The target is a phosphopantetheine-binding protein from Actinomycetes, possibly one domain of it: MKPHTTDVPETFDALLATLTATAGMEDEELLPDDNLFELGLDSVTLTRLIGQWRAAGVTAPLADFLERPTPEEWWEIVRDSRTGAGAAATG

The starting binder is a nanobody, numbered sequentially along its chain: QVQLVESGGGLVQAGGSLRLSCAASGFTVRNYNMYWYRQAPGKEREWVAAIFKKGGALEYADSVKGRFTISRDNAKNTVYLQMNSLKPEDTAVYYCYVHVGERYWGQGTQVTVSA

Co-folded model of the target and the binder:
């Protein structure tokens, strides 16, 4: 059995691709601060995605995603739920 | 008043390099996620790179990963995009973007990569 395409995104680009695919937003730009639950997406589908990520190792509770409902916030939650919180800044 | 002013664009041959700057005012760049986008003629605007406030984490679109580097200079309140190994498909207007209560885009700087 192979890993699902719903494995935890390892990059922001992968997160955006997953959200775009989940939303059916092939023709529309997803901005980092768009409210994912206000884009006309099925909230059950988004909640199921969060559940899949949590089953795959994301430790943050569902409530964190609901309270911070944007792609940039979701990326920060996912990133911080892994060991990669100290990724190098070049500045 | 929040403003973003991009600079550093120009005409460059394929394989060359450019460094874009996004000078910010009205907020402290260290405290916000900062983004570069680009828009080629006749195409939709696309995300290019991000520097996140928390940890200064860096993210790149797959099409530019390994060639472009985003950074910031907190003392100058400026975000940079170092673009190396440029290709004709990198030709676009490049914009910086931030959300500080409201959404702000810079006016953009043109990058043209000739074969």
């Amino acid at each position: 059995m192979k890993p699902h395409t719903t494995d935890v995104p390892e990059t922001f680009d992968a997160l955006l691709a997953t959200l775009t695919a989940t939303a059916g937003m092939e023709d529309e730009e997803l901005l980092p601060d768009d409210n994912l639950f206000e884009l006309g997406l099925d909230s059950v589908t988004l909640t199921r995605l969060i559940g899949q990520w949590r089953a795959a190792g994301v430790t943050a509770p569902l409530a964190d995603f609901l309270e911070r409902p944007t792609p940039e916030e979701w990326w920060e939650i996912v990133r911080d739920s892994r060991t990669g919180a100290g990724a190098a800044a070049t500045g | 008043q929040v403003q973003l002013v991009e600079s550093g664009g120009g005409l460059v041959q394929a394989g060359g390099s450019l460094r874009l700057s996004c000078a910010a005012s009205g907020f402290t760049v260290r405290n916000y996620n900062m983004y570069w986008y680009r828009q080629a003629p006749g195409k939709e605007r696309e995300w290019v790179a991000a520097i996140f406030k928390k940890g200064g984490a860096l993210e790149y679109a797959d099409s530019v990963k390994g060639r472009f580097t985003i950074s910031r200079d907190n003392a100058k309140n400026t975000v940079y995009l170092q673009m190396n190994s440029l290709k004709p498909e990198d030709t676009a207007v490049y914009y910086c973007y931030v959300h500080v209560g409201e959404r702000y885009w810079g006016q953009g700087t043109q990058v043209t990569v000739s074969a």

All structures and binding effects here come from computational prediction, not from measurement.

## Candidate 1

The binder's Tyr35 contacts the target's Phe12 and Pro32 and hydrogen-bonds to Glu72. Binder Phe52 lies against target Phe12, Glu72, Trp75 and Glu76, while binder Glu59 touches Phe12 and Trp75 and hydrogen-bonds to the Phe12 backbone. What does Y35K/F52E/E59L do?

It is predicted to weaken binding, so the starting sequence remains the working design. The variant cannot be placed reliably, but losing two rings around target Phe12 and bringing a negative charge near two glutamates are plausible costs.

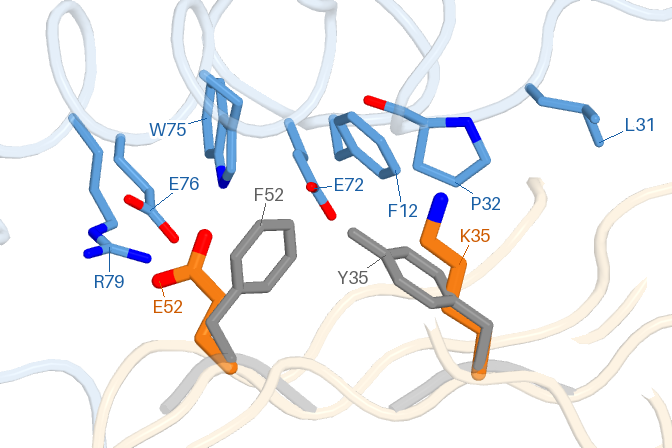
F52E and Y35K are overlaid on the earlier pose near target Phe12, Glu72 and Trp75, with old side chains gray, new ones orange and target residues blue. These views use one predicted model apiece and draw its polar contacts as dashes; the text goes by what most predictions agree on, which may be fewer bonds.

## Candidate 2

In the binder's CDR2, Phe52 meets the target's aromatic Phe12 and Trp75, and Ala57 only grazes target Arg79. How does F52I/A57L fare?

Predicted affinity is lower, and the binding geometry is uncertain. Isoleucine stays hydrophobic but may not replace a flat ring against these aromatics; the bulkier Leu57 could also contribute.

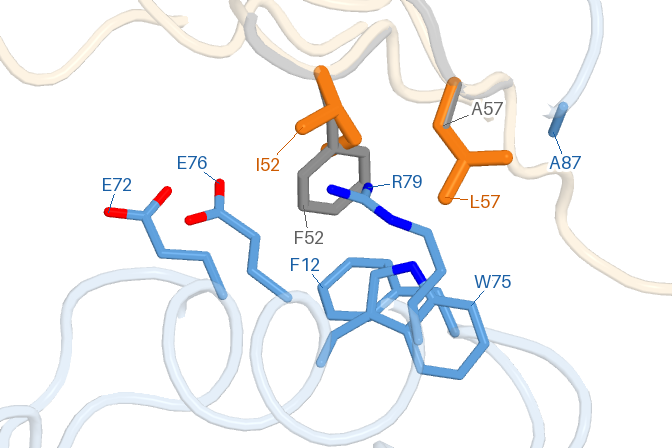
F52I and A57L are overlaid on the earlier pose beside target Phe12, Trp75 and Arg79.

## Candidate 3

Binder Lys54 forms a salt bridge with target Asp80, and its neighbor Gly55 has no lasting contact. What follows from making both hydrophobic with K54I/G55L?

The predicted effect is negative, with no dependable placement. Isoleucine cannot pair with Asp80, and two greasy side chains probably suit this charged patch poorly.

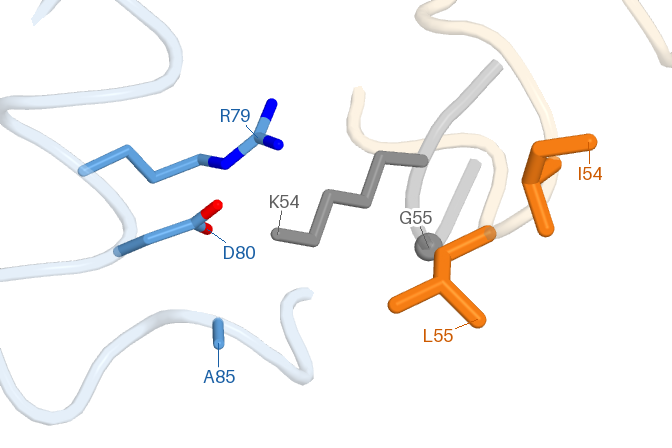
K54I and G55L are overlaid on the earlier pose near target Arg79 and Asp80.

## Candidate 4

Binder Tyr35 offers a ring to target Phe12 and Pro32 and a hydroxyl to Glu72, whereas binder Leu58 makes no consistent contact. What is expected of Y35Q/L58H?

The pair is expected to hurt, and the model leaves its contacts unresolved. Glutamine can donate a hydrogen bond but lacks tyrosine's reach and broad face, a likely cost, though His58 may share the blame.

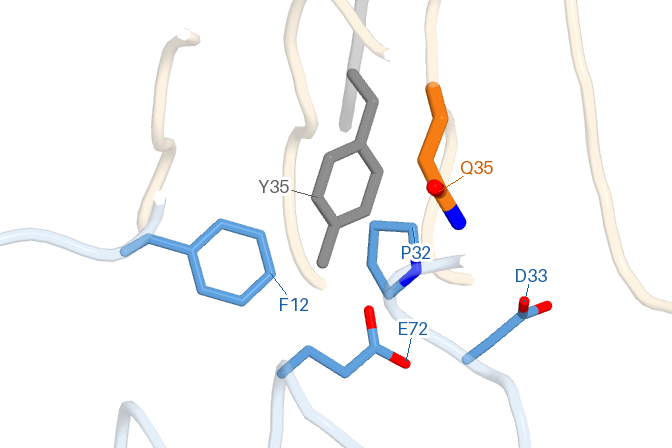
Y35Q is shown with target Phe12, Pro32 and Glu72.

## Candidate 5

Arg103, in the binder's CDR3, rests on target Leu31 and Asp33 and forms salt bridges with Asp33 and Asp34. Binder Gly55 has no regular partner. How does G55K/R103Q compare with the working design?

Predicted binding is reduced, and no clear arrangement emerges. Neutral glutamine gives up the charge pairing with both aspartates, and Lys55 may be repelled by nearby target Arg79.

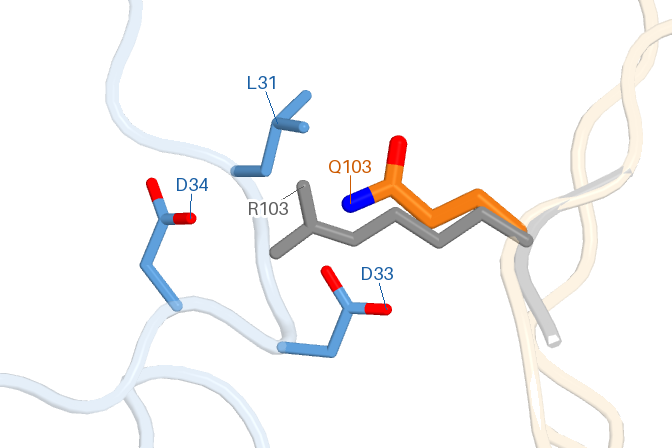
R103Q is overlaid on the earlier pose beside target Leu31, Asp33 and Asp34.

## Candidate 6

The binder's Asn33 and Tyr35 both hydrogen-bond to target Glu72. What happens when N33K/Y35R offers this acidic residue two positive charges?

The change is predicted to weaken binding, and no salt bridge can be established from the uncertain model. The long, flexible side chains may fit the space poorly, and target Phe12 and Pro32 lose their aromatic partner.

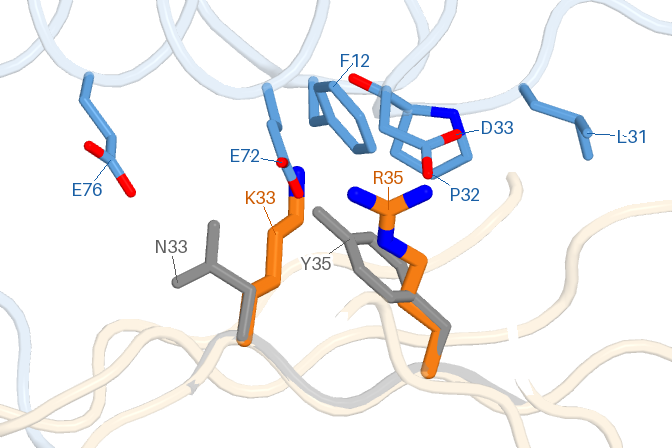
Y35R and N33K are overlaid on the earlier pose around target Phe12, Pro32 and Glu72.

## Candidate 7

Binder Tyr35 reaches target Glu72 through its hydroxyl, while binder Gly56 and Leu58 lack stable contacts. Where does Y35F/G56A/L58N leave binding?

Predicted affinity falls, and the pose is unreliable. Phenylalanine keeps the ring but cannot make the hydrogen bond, hinting that the hydroxyl matters. The two CDR2 mutations might instead disturb that loop's shape.

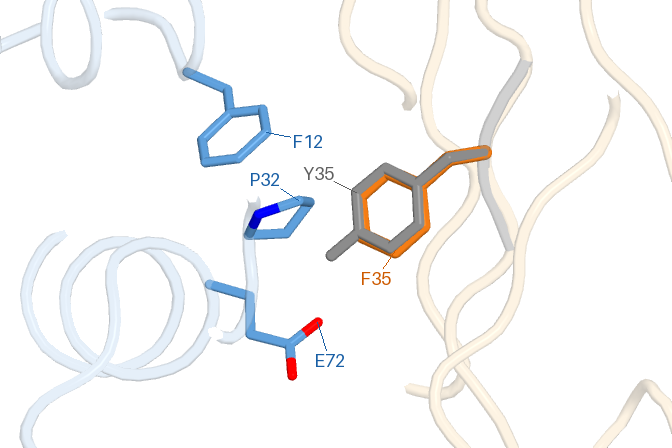
Y35F is overlaid on the earlier pose with target Phe12, Pro32 and Glu72.

## Candidate 8

Tyr97, in the binder's CDR3, leans on target Pro32 and hydrogen-bonds to Asp33. Binder Ala57 brushes target Arg79. What is the effect of introducing two branched side chains with A57V/Y97I?

The predicted effect is negative, and the new contacts remain unknown. Isoleucine has neither a ring nor a hydroxyl, so it probably serves this target loop less well, although the role of Val57 cannot be separated.

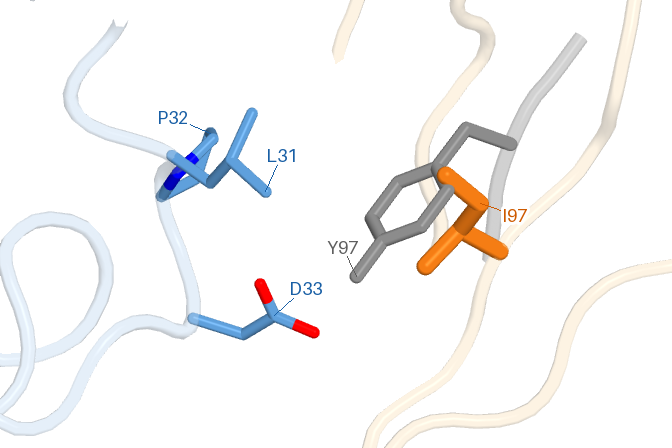
Y97I is shown beside target Leu31, Pro32 and Asp33.

## Candidate 9

Binder Tyr35 spans target Phe12, Pro32 and Glu72, and binder Ala57 scarcely meets Arg79. With binder Asn33 left in place, how does Y35R/A57G perform?

It is expected to hurt, and its position on the target is ill-defined. Both candidates containing Arg35 lose ground, suggesting that charge does not substitute for tyrosine's fit, though Gly57 could also loosen CDR2.

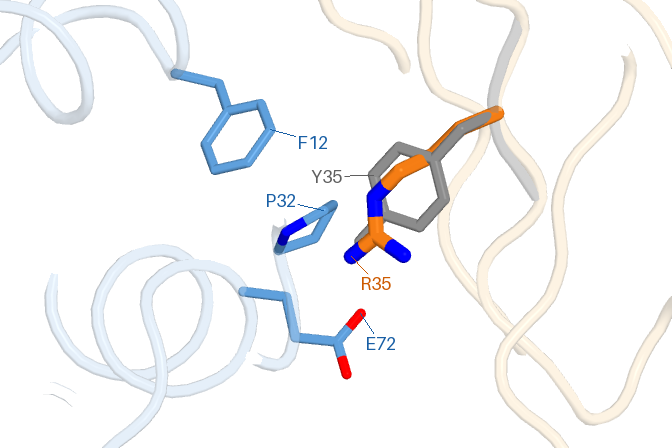
Y35R is overlaid on the earlier pose near target Phe12, Pro32 and Glu72.

## Candidate 10

Binder Gly55 and Leu58 have no persistent contacts, while binder Arg103 touches target Leu31 and pairs with Asp33 and Asp34. What does G55D/L58T/R103K do?

Predicted affinity is higher, and this becomes the working design. Binder Asp55 forms a new salt bridge with target Arg79, and Thr58 stays out of steady contact. Lys103 still touches target Leu31 and Asp33 but bridges only to Asp34, while binder Tyr97 gains packing against Asp33.

The new charge pair is a plausible source of the gain, and it would fit the poorer showing of leucine and lysine at position 55. None of the three mutations is tested alone, however.

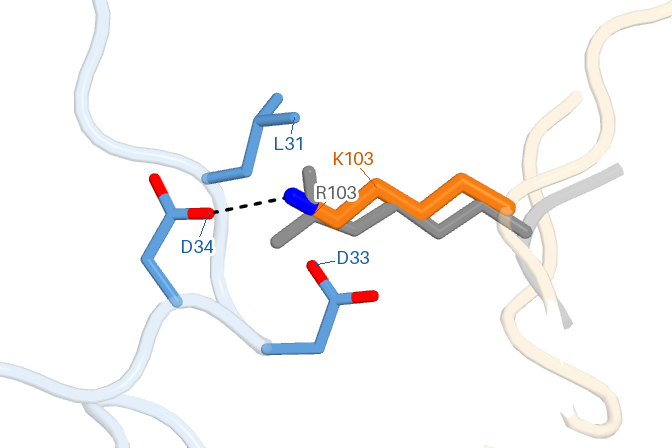
R103K is shown with target Leu31, Asp33 and Asp34.

## Candidate 11

Binder Glu59 hydrogen-bonds to the backbone of target Phe12 and lies against Phe12 and Trp75. Binder Ala57 sits at the fringe of Arg79. How does the working design respond to A57G/E59P?

Predicted binding is sharply reduced, with no trustworthy pose. Proline cannot supply glutamate's side-chain hydrogen bond, and proline and glycine together may distort the strand that faces target Phe12.

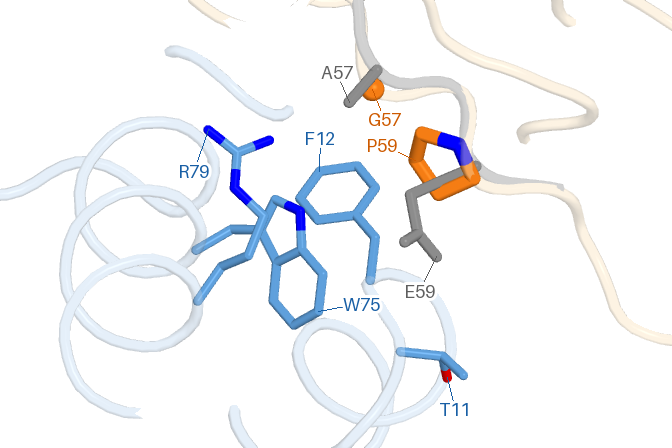
E59P and A57G are overlaid on the earlier pose near target Phe12, Trp75 and Arg79.

## Candidate 12

The binder's Tyr35 and Phe52 flank target Phe12, with Phe52 also touching Trp75. Binder Lys103 pairs with target Asp34. What comes of Y35V/F52L/K103Y?

The predicted effect is strongly negative, and the complex is poorly defined. Smaller aliphatic residues probably leave gaps around Phe12, valine cannot bond to target Glu72, and tyrosine brings no charge to Asp34. Any of these could contribute.

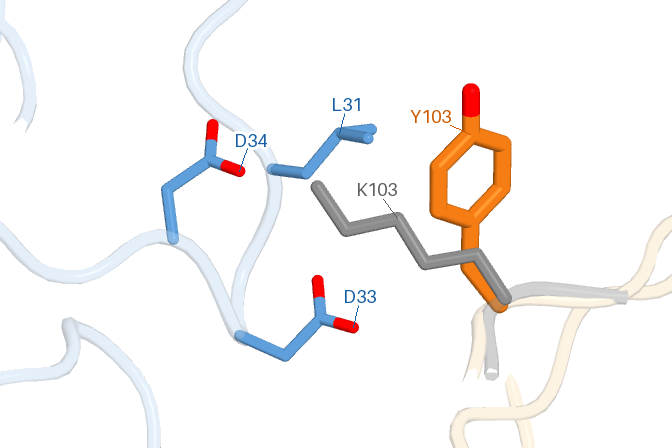
K103Y is overlaid on the earlier pose beside target Leu31, Asp33 and Asp34.

## Candidate 13

Binder Asp55 pairs with target Arg79, binder His99 touches and hydrogen-bonds to target Asp33, and binder Lys103 pairs with Asp34. What is the outcome of D55G/H99F/K103R, which restores two starting residues and changes a third?

Predicted affinity is far lower, and the placement is doubtful. Glycine gives up the Arg79 salt bridge, a likely cost. Phenylalanine cannot keep histidine's hydrogen bond, but this combination does not reveal whether that matters.

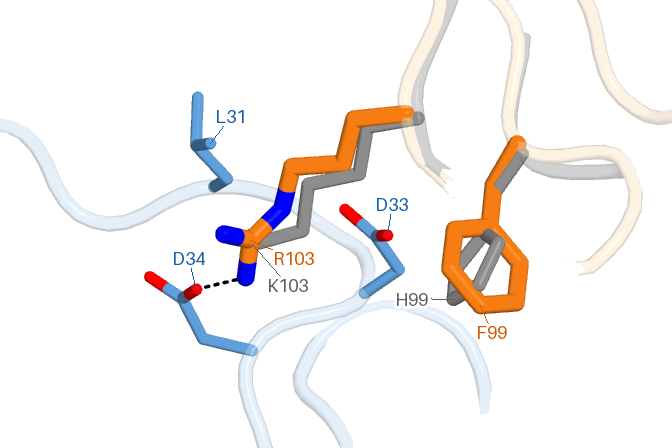
K103R and H99F are shown with target Leu31, Asp33 and Asp34.

## Candidate 14

Binder Phe52 contacts target Phe12 and Trp75. Binder Lys54 rests on target Glu76 and bridges to Asp80, and binder Lys103 bridges to Asp34. How does F52Q/K54R/K103H fare?

It is predicted to weaken binding greatly, leaving no settled pose. Arginine preserves the charge at 54, so the likelier costs are a polar glutamine against the target's aromatics and a shorter, mostly neutral histidine facing its aspartates.

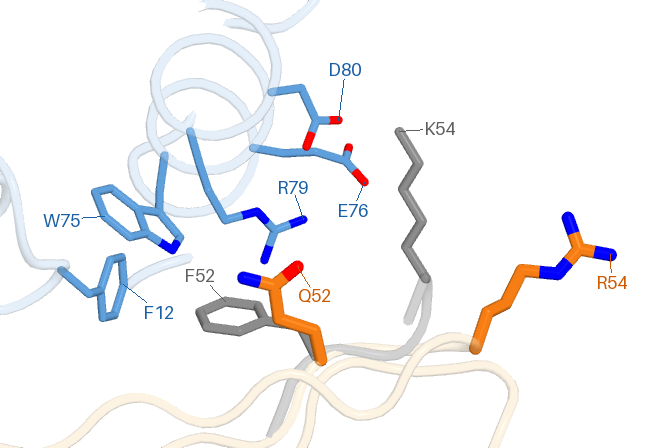
K54R and F52Q are overlaid on the earlier pose near target Phe12, Trp75, Glu76 and Asp80.

## Candidate 15

Arg30, in the binder's CDR1, has no sustained contact, while binder His99 lies against target Asp33 and hydrogen-bonds to it. What does R30S/H99F do to the working design?

Predicted binding is greatly improved, and both mutations are carried forward. Ser30 also makes no steady contact. Phe99 rests on target Asp33 without a hydrogen bond, and binder Lys103 now forms a salt bridge with Asp33 as well as Asp34.

Removing histidine may free Asp33 to pair with lysine, but the contacts do not fully explain so large a gain, and R30S may act indirectly. H99F also appears in candidate 13, so that predicted loss may stem from the accompanying reversions, or Phe99 may depend on its context.

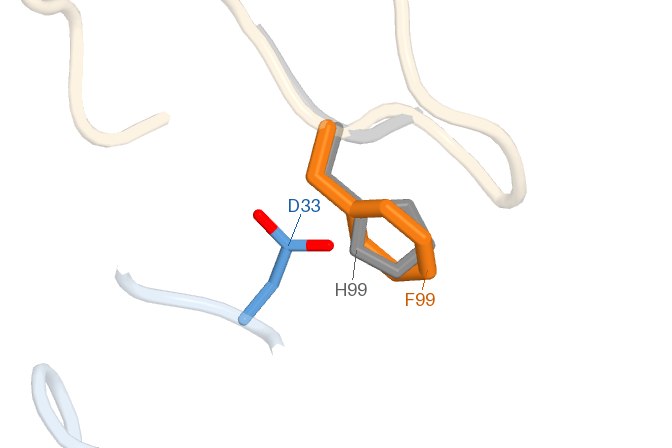
H99F is shown beside target Asp33.

## Candidate 16

Binder Tyr97 now contacts target Leu31 and Asp33 and hydrogen-bonds to the latter. Binder Phe99 also covers Asp33, and binder Ala57 skims target Arg79. What is expected of A57L/Y97G/F99N?

The combination is expected to hurt badly, and its contacts cannot be assigned. Removing both CDR3 rings probably strips away much of the surface that holds this target loop, with any effect of Leu57 hidden among these changes.

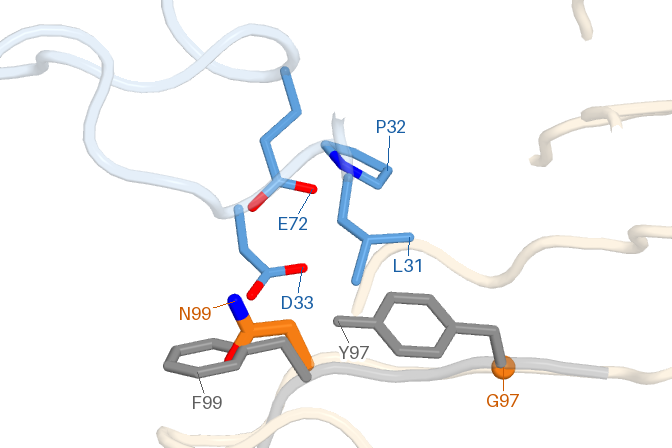
Y97G and F99N are overlaid on the earlier pose near target Leu31, Pro32 and Asp33.

## Candidate 17

Binder Asn33 hydrogen-bonds to target Glu72, and binder Phe52 sits against target Phe12 and Trp75. How does N33P/F52I compare with the working design?

Predicted affinity drops steeply, with no convincing pose. Proline cannot donate the hydrogen bond and may bend CDR1, while isoleucine again removes the ring that seems to suit the target's aromatic patch.

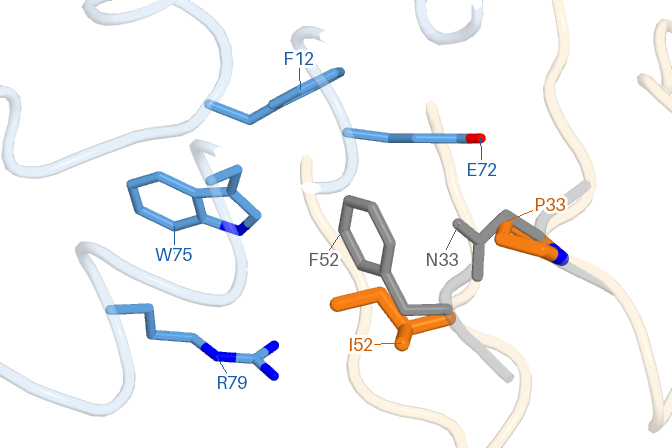
F52I and N33P are overlaid on the earlier pose near target Phe12, Glu72 and Trp75.

## What the predictions favor

The best design is candidate 15, carrying R30S/G55D/L58T/H99F/R103K: QVQLVESGGGLVQAGGSLRLSCAASGFTVSNYNMYWYRQAPGKEREWVAAIFKKDGATEYADSVKGRFTISRDNAKNTVYLQMNSLKPEDTAVYYCYVFVGEKYWGQGTQVTVSA

Its predicted binding is far better than the starting design's, though the modelled interface is only moderately confident.

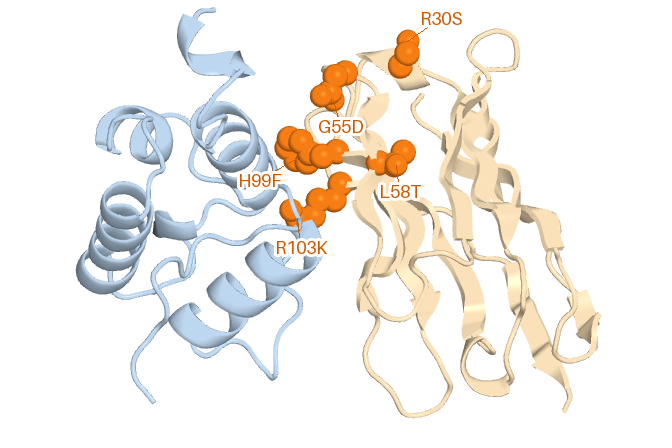
The final complex shows the target in pale blue and the binder in pale orange, with side chains that differ from the start as orange spheres.

Around the target's Phe12 and Trp75, the predictions favor aromatic partners: the binder's Tyr35 and Phe52, with framework Trp47 covering Phe12, Asp13 and Leu16. Hydrogen bonds complete this patch, from binder Asn33 and Tyr35 to target Glu72 and from binder Glu59 to the Phe12 backbone.

Along the target's loop from Glu29 to Asp34, they favor rings combined with positive charge. Binder Tyr97 and Phe99 lie against Asp33, and Lys103 pairs with Asp33 and Asp34. In the unmutated framework, Tyr37 and Trp105 cover target Leu31 and Arg45 pairs with Glu29. On the target's helix, the favored charges are complementary: binder Lys54 faces Glu76 and Asp80, and binder Asp55 faces Arg79.

Every candidate that replaces binder Tyr35, Phe52 or Tyr97 has lower predicted affinity, as does every one that removes the positive charge at 54 or 103 or puts proline at 33 or 59. Because mutations always come in groups, these are patterns and not isolated effects. The predictions favor keeping those rings and hydrogen bonds, avoiding the loss of charge pairs, and seeking gains at the edge of the interface.